The target is UPF0235 protein NH8B_0297, from Neisseriales.

Target sequence: MKTWLSCKDSVIRLTLHVQPGAKKTDLAGEHGGALKLRLAAPPVEGKANAMLLAWLAERFEVPKRDVVLLSGDKSRHKIVEIKLALDEAAVLARLGL

Starting nanobody, numbered sequentially along the chain: QVQLQESGGGLVQPGGSLRLSCAASGFTFSNSLMNWVRQAPEKGLEWVSAIRLKNGRTYYKDSVKGRFTVSRDNAKNTLYLQMNSLKPEDAAQYYCAKGGRSSPNAYAYRGQGTQVTVSS

In silico complex, binder last:
């Protein structure tokens, strides 16, 4: 079981450590029990969050409205929820892990 | 419109092999994450394997690792599942599947499936 991942009740919950300002969005292992993500977005509050949620929506092939930032609006540590029922192995496939 | 058609199923003895195919049309094949899923009688849909068509990266459920190989031919818009060392627990209807951006359903698009039966 991954500390940054919960898959229950038809919902995927991700605990992320997000670093904006990258040239390409990519996963970079784990940081403090969170999944580290380097995000190709300017380090501008709001823009980075929107681009993160859009990237996750594309990866999980769900509408943007089904990807919700639960906490961390102004923080690198974010909790994101995705309305989708998948088991853990399938989540890893969606993320490219 | 998205169309998926599975084939290649059949009856095989334990330890045998089958190769499934999935013909795809109606979407940009090379940009997709394509999945193989299966359903045994009176059971839910079980994810088996996936391939990211753009870069060819593959993913497997632990119980099939080393026995199953997913692959694709992007020029033919075709997905494959090579199944070796088949076990009775692998018997199921097999589908290729993808999600869609219009709903939160990981397997919104799938074909009619192809039956794999494993018996002595």
């Amino acid at each position: 079981m991954k500390t940054w991942l919960s898959c229950k009740d038809s919902v995927i919950r991700l605990t992320l450590h997000v670093q904006p300002g990258a040239k390409k969005t990519d996963l970079a292992g784990e940081h403090g029990g969170a999944l580290k993500l380097r995000l190709a977005a300017p380090p501008v509050e709001g823009k980075a969050n929107a681009m993160l949620l859009a990237w996750l929506a594309e990866r999980f092939e769900v509408p943007k409205r089904d990807v919700v930032l639960l906490s961390g609006d102004k923080s690198r540590h974010k909790i994101v929820e995705i309305k989708l029922a998948l088991d853990e192995a399938a989540v890893l496939a969606r993320l490219g892990l | 419109q998205v169309q998926l058609q599975e084939s290649g199923g059949g009856l095989v003895q334990p330890g045998g092999s089958l190769r499934l195919s999935c013909a795809a049309s109606g979407f940009t094949f090379s940009n997709s994450l394509m999945n193989w899923v299966r359903q045994a009688p009176e059971k839910g849909l079980e994810w088996v394997s996936a391939i990211r068509l753009k870069n060819g990266r593959t993913y497997y459920k632990d119980s099939v690792k080393g026995r199953f190989t997913v692959s694709r031919d992007n020029a033919k818009n075709t997905l494959y599942l090579q199944m070796n060392s088949l076990k009775p627990e692998d018997a199921a209807q097999y589908y290729c599947a993808k999600g869609g951006r219009s709903s939160p359903n990981a397997y919104a698009y799938r074909g009619q499936g192809t039956q794999v039966t494993v018996s002595s």

All structures and binding outcomes described here are predicted by a computer model rather than measured.

## Candidate 1: position 106

Replacing A with P at position 106, in the binder's CDR3, makes predicted affinity fall sharply. In the parent, the best design so far, A106 rests against target L86 and L84, and its backbone hydrogen-bonds to target R94. With proline, the model cannot place the binder reliably. Proline restricts the backbone and has no amide hydrogen, so it may disturb the loop shape behind these contacts. The starting design remains the parent.

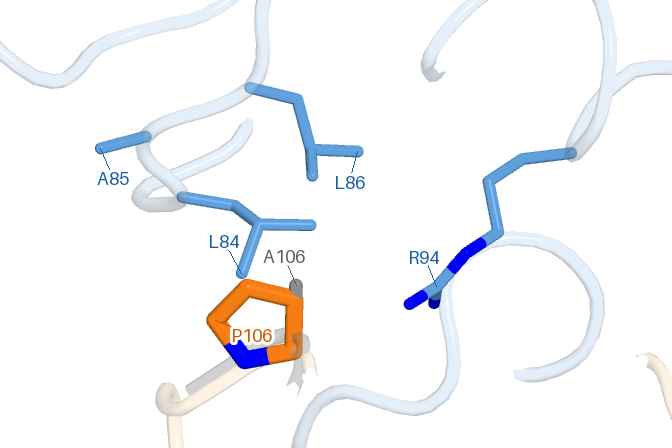
A to P at position 106, with the old side chain in gray, the new one in orange and target L84, A85, L86 and R94 in blue. These views use one predicted model apiece and draw its polar contacts as dashes; a bond that most other predictions lack is treated as absent in the text.

## Candidate 2: position 105

With N to D at position 105 in CDR3, predicted affinity is essentially unchanged. Both side chains only graze target L84, so the new negative charge probably has little to act on. Binder R101 stops packing against target E61, at no evident cost. The replacement is not kept.

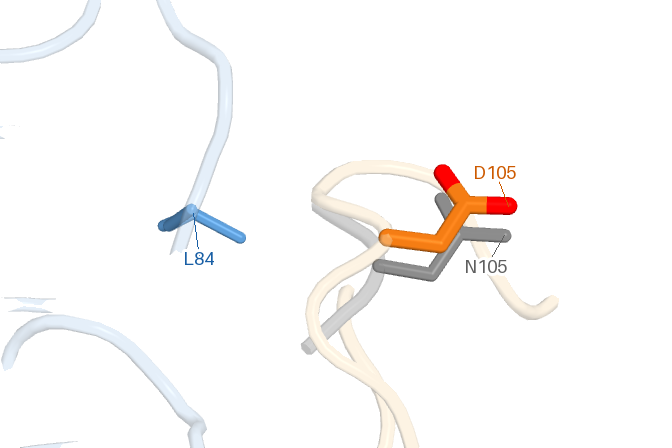
N to D at position 105, beside target L84.

## Candidate 3: position 100

G to D at position 100, also in CDR3, leaves predicted affinity about level. Glycine lightly touches target E61 and V62, while aspartate brushes only E61 and makes no new bond to the target. The parent stays as it is.

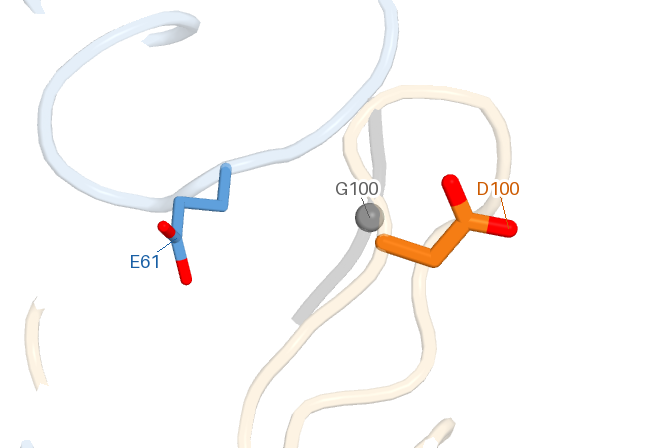
G to D at position 100, near target E61.

## Candidate 4: position 102

The candidate with S to W at position 102 is expected to be a weaker binder. This CDR3 serine sits at the margin of the interface, just reaching target P63 and R65. Tryptophan keeps only a faint contact with P63, which suggests that its large ring finds nowhere to bury itself. Serine is retained.

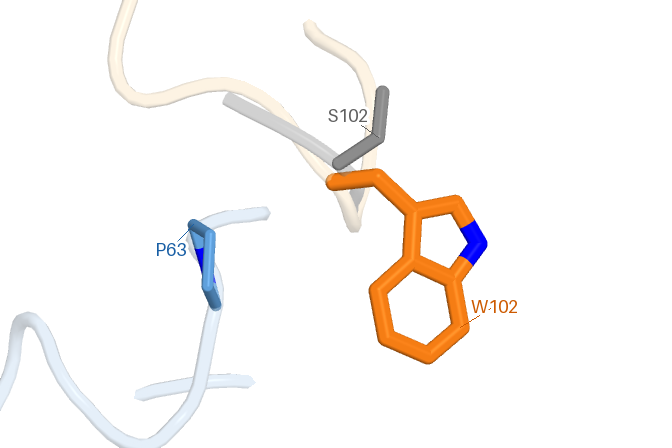
S to W at position 102, with target P63.

## Candidate 5: position 103

Predicted affinity falls with S to Y at position 103. The parent's CDR3 serine skims target E61, V62 and P63. The tyrosine candidate has no dependable modelled pose, so its contacts cannot explain the result, although a bulky ring may fit this part of the loop poorly. It is set aside.

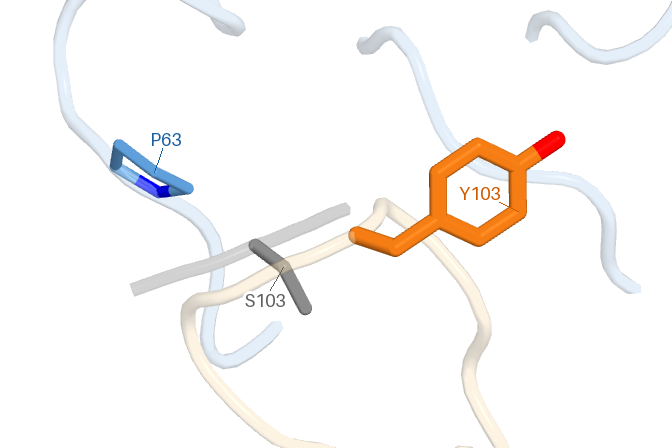
S to Y at position 103, with target P63.

## Candidate 6: position 52

With R to W at position 52, in CDR2, predicted affinity rises. The arginine hydrogen-bonds to the backbone of target R94, but holds its positive charge close to that of target R59. Tryptophan instead packs against both target arginines and hydrogen-bonds to the backbone of target A93. Elsewhere, binder Y59 gains a hydrogen bond to the backbone of target G96, and the backbone of binder A106 loses its bond to target R94.

The gain plausibly comes from exchanging charge repulsion for a broad, neutral ring, which can lie against arginine side chains and still donate a hydrogen bond. This candidate becomes the parent.

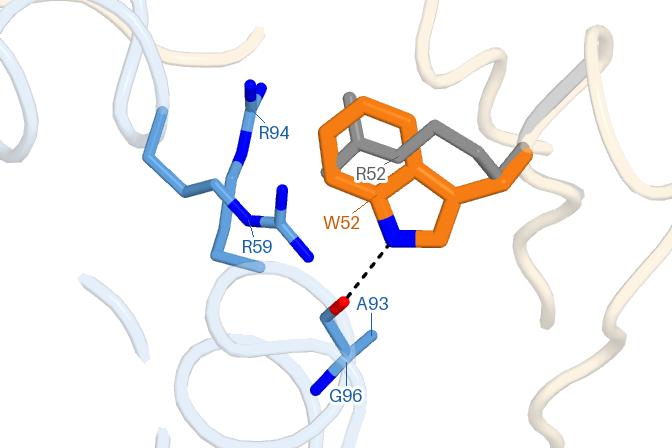
R to W at position 52, among target R59, A93, R94 and G96.

## Candidate 7: position 52

W to Q at position 52 gives what is expected to be a weaker binder than the new parent. Glutamine hydrogen-bonds to target E61, but gives up tryptophan's contacts with target R59, A93 and R94. The binder shifts, making new contacts from its L33, W47 and P104 to target E61, D87 and S10, respectively, while its R57 and Y59 lose their hold on target G96.

Glutamine is also neutral and able to hydrogen-bond, so the comparison suggests that the ring's packing matters in its own right. W52 stays.

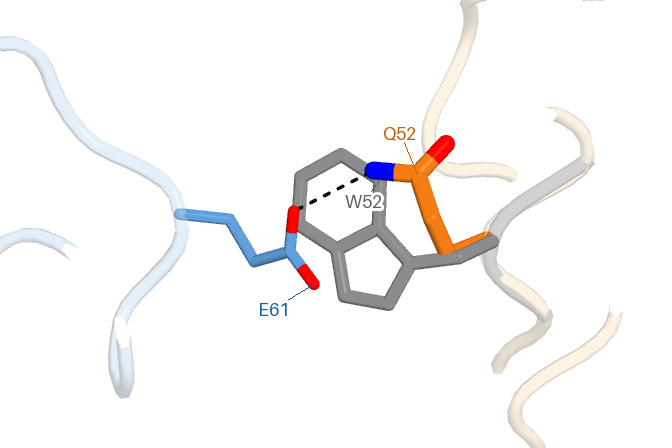
W to Q at position 52, with target E61 and the old binder overlaid on the new pose.

## Candidate 8: position 99

Predicted affinity falls steeply with G to P at position 99, in CDR3. The glycine backbone hydrogen-bonds to target E61, whereas the proline candidate cannot be positioned with confidence. Proline cannot donate a backbone hydrogen bond, and more generally the site may need the small size or flexibility of glycine. The parent is unchanged.

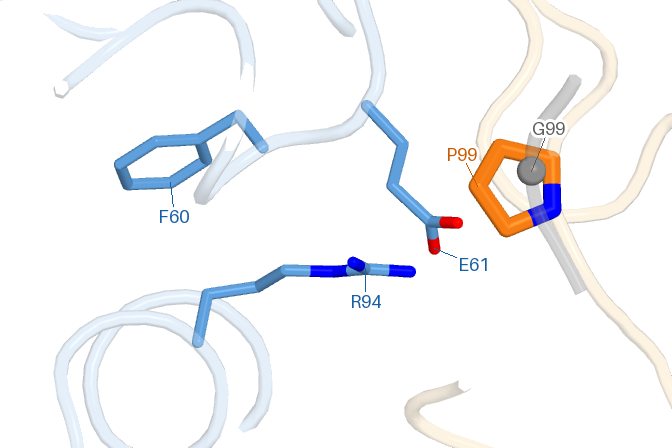
G to P at position 99, with target F60, E61 and R94.

## Candidate 9: position 102

S to T at position 102 makes no appreciable difference to predicted affinity. Threonine keeps serine's light contacts with target P63 and R65. Another small hydroxyl-bearing side chain thus appears acceptable here, but offers no advantage and is not carried forward.

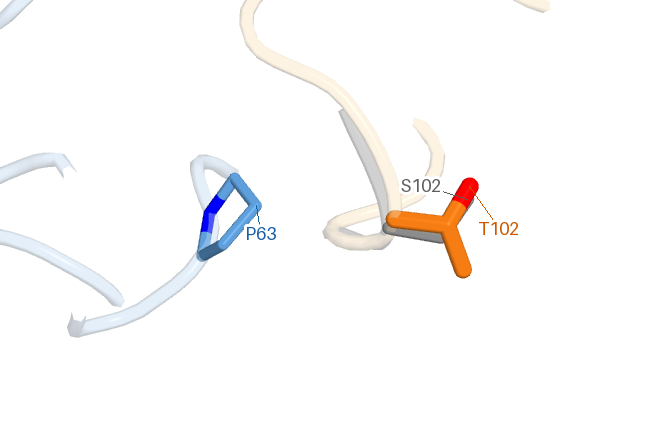
S to T at position 102, beside target P63.

## Candidate 10: position 59

The candidate with Y to L at position 59, in CDR2, is expected to be a much weaker binder. Tyrosine lies against target A93, G96 and L97 and hydrogen-bonds to the G96 backbone. Leucine contacts target A93 and R94 in a shifted pose. Binder W52 loses its bond to target A93 and its packing on R94, and binder R57 loses its bond to target G96 and approaches the like charge of target R59. New contacts between binder L33 and target E61 do not compensate.

Tyrosine's reach and hydroxyl group seem to hold CDR2 in register where the target helix gives way to a loop. Y59 is retained.

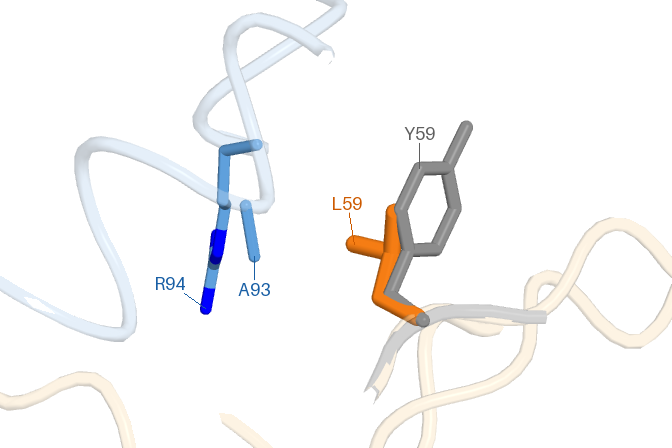
Y to L at position 59, with target A93 and R94 and the old binder overlaid on the new pose.

## Candidate 11: position 103

With S to L at position 103, predicted affinity falls. Of serine's glancing contacts with target E61, V62 and P63, leucine keeps only the first, although binder A106 regains its backbone bond to target R94. Together with the tyrosine result, this suggests that the position suits a small polar residue better than a large, more hydrophobic one. The replacement is dropped.

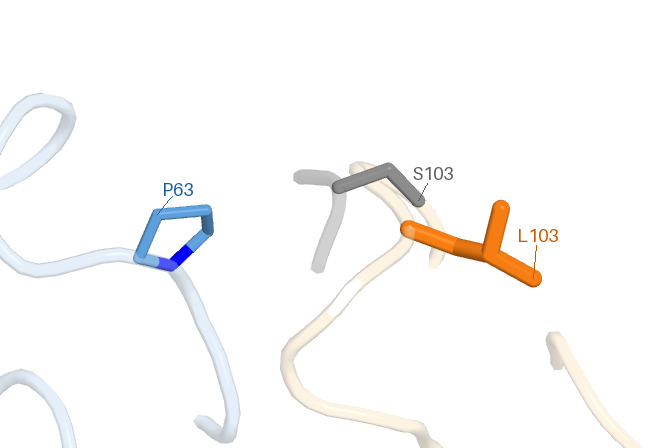
S to L at position 103, near target P63.

## Candidate 12: position 99

G to D at position 99 brings a large fall in predicted affinity. No reliable pose emerges to show what becomes of the backbone bond to target E61. Aspartate adds a side chain where there may be no room, and its charge could also repel that glutamate. Glycine stays.

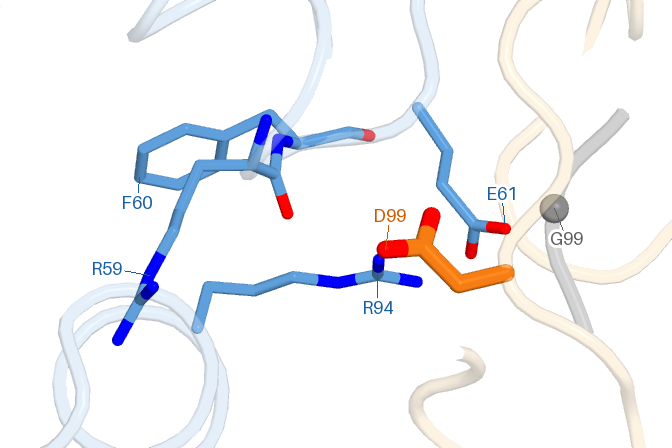
G to D at position 99, overlaid on the parent's pose, with target R59, F60, E61 and R94.

## Candidate 13: position 102

A much weaker binder is expected from S to M at position 102. Methionine grazes target P63 but no longer reaches R65, and binder P104 loses its packing against target D66. As with tryptophan, a larger, more hydrophobic side chain seems ill suited to this edge, though the modest contact changes do not fully explain the size of the fall. The parent keeps serine.

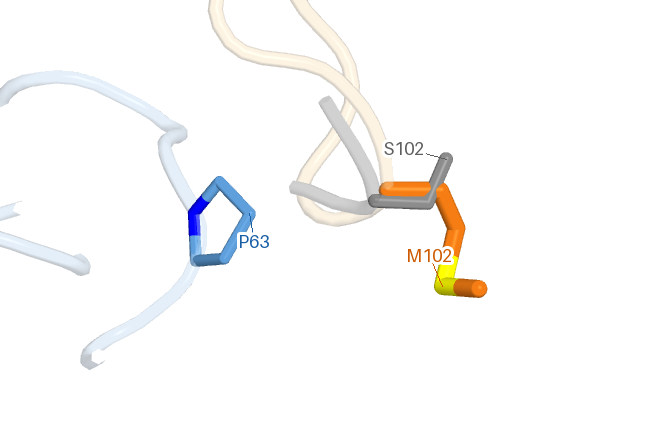
S to M at position 102, with target P63.

## Candidate 14: position 105

Predicted affinity falls with N to H at position 105. Histidine, like asparagine, makes only marginal contact with target L84. The differences lie on either side: binder A106 recovers its backbone bond to target R94, while binder P104 comes away from target D66. The ring may nudge the loop in a way that aspartate, which is close to asparagine in shape, does not. N105 is retained.

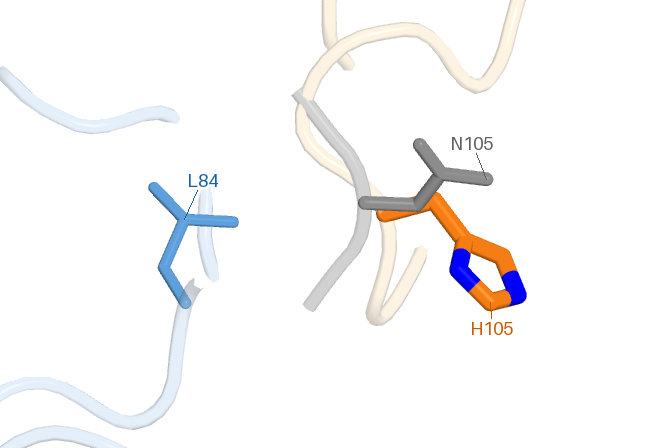
N to H at position 105, beside target L84.

## Candidate 15: position 99

With G to I at position 99, the candidate is expected to be a far weaker binder. The parent's arrangement, with the glycine backbone bonded to target E61, gives way to an uncertain pose. Cyclic, acidic and hydrophobic replacements all fare badly here, which points to a need for glycine's compactness or backbone freedom. The parent stands.

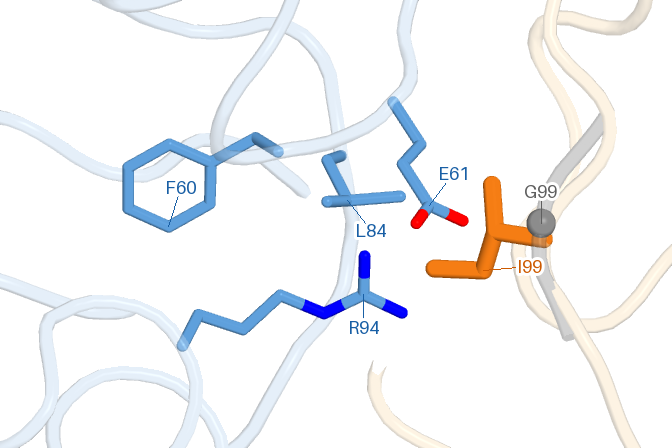
G to I at position 99, with target F60, E61, L84 and R94.

## Candidate 16: position 100

G to D at position 100, now made on the parent carrying W52, raises predicted affinity. Glycine and aspartate both merely brush target E61, so the contacts do not explain the gain. Aspartate might steady the loop, but that is conjecture. The same replacement is neutral on the starting design, so its effect appears to depend on the residue at position 52. This candidate, with W52 and D100, becomes the parent.

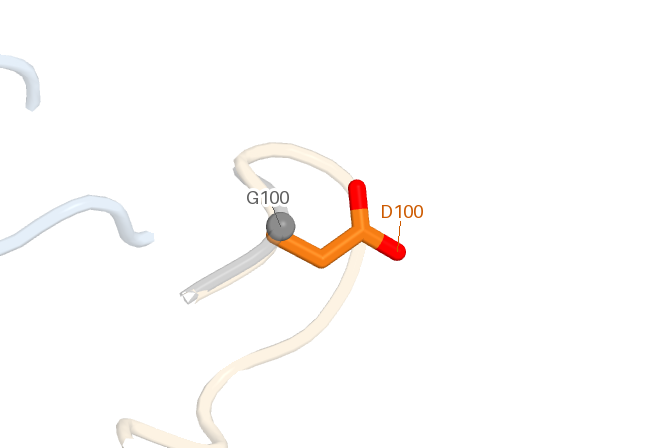
G to D at position 100, with no target residue near enough to be drawn.

## Candidate 17: position 31

Predicted affinity falls sharply with N to K at position 31, in CDR1. Neither residue makes a persistent contact with the target, but the salt bridge between binder K98 and target E61 is lost. The effect is presumably indirect, perhaps because the longer, positively charged side chain disturbs the base of CDR3. The replacement is not kept.

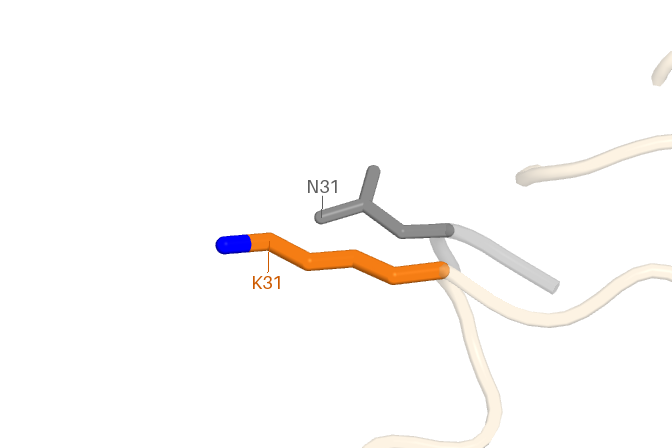
N to K at position 31, with no target residue close enough to be shown.

## The final design and what the target favors

The best design is candidate 16: QVQLQESGGGLVQPGGSLRLSCAASGFTFSNSLMNWVRQAPEKGLEWVSAIWLKNGRTYYKDSVKGRFTVSRDNAKNTLYLQMNSLKPEDAAQYYCAKGDRSSPNAYAYRGQGTQVTVSS

It carries R to W at position 52 and G to D at position 100. It is expected to be a much stronger binder than the starting design, although confidence in its modelled interface is only moderate.

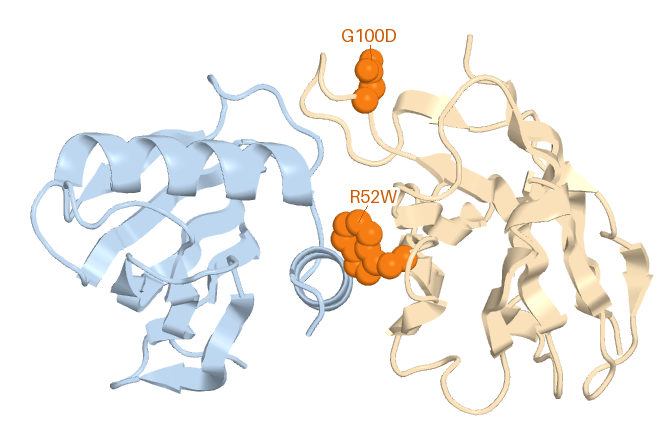
The whole final complex, with the target in pale blue, the binder in pale orange and the replaced side chains, W52 and D100, as orange spheres.

The predictions favor aromatic side chains that can also hydrogen-bond at binder positions 52 and 59. W52 packs against target R59 and R94 and bonds to the A93 backbone, while Y59 covers target A93, G96 and L97 and joins binder R57 in bonding to the G96 backbone. Binder L33 and W47 add packing along the target helix from A89 to R94, though neither is varied here.

In CDR3, the predictions favor glycine at position 99, whose backbone engages target E61 alongside the salt bridge from binder K98. Binder R101 contacts target E58, E61 and V62, binder P104 meets target D66, and binder A106 and Y107 lie against target L86, with A106 also reaching L84. Aspartate is favored at position 100 when W52 is present. The lightly contacting positions do best with compact polar residues: serine or threonine at 102, serine at 103, and asparagine or aspartate at 105.

The predictions disfavor a positive charge beside target R59, loss of the aromatic rings at binder positions 52 and 59, every side chain tried at 99, proline at 106, added bulk at 102, 103 or 105 beyond those compact residues, and lysine at 31, even though that position has no steady contact with the target.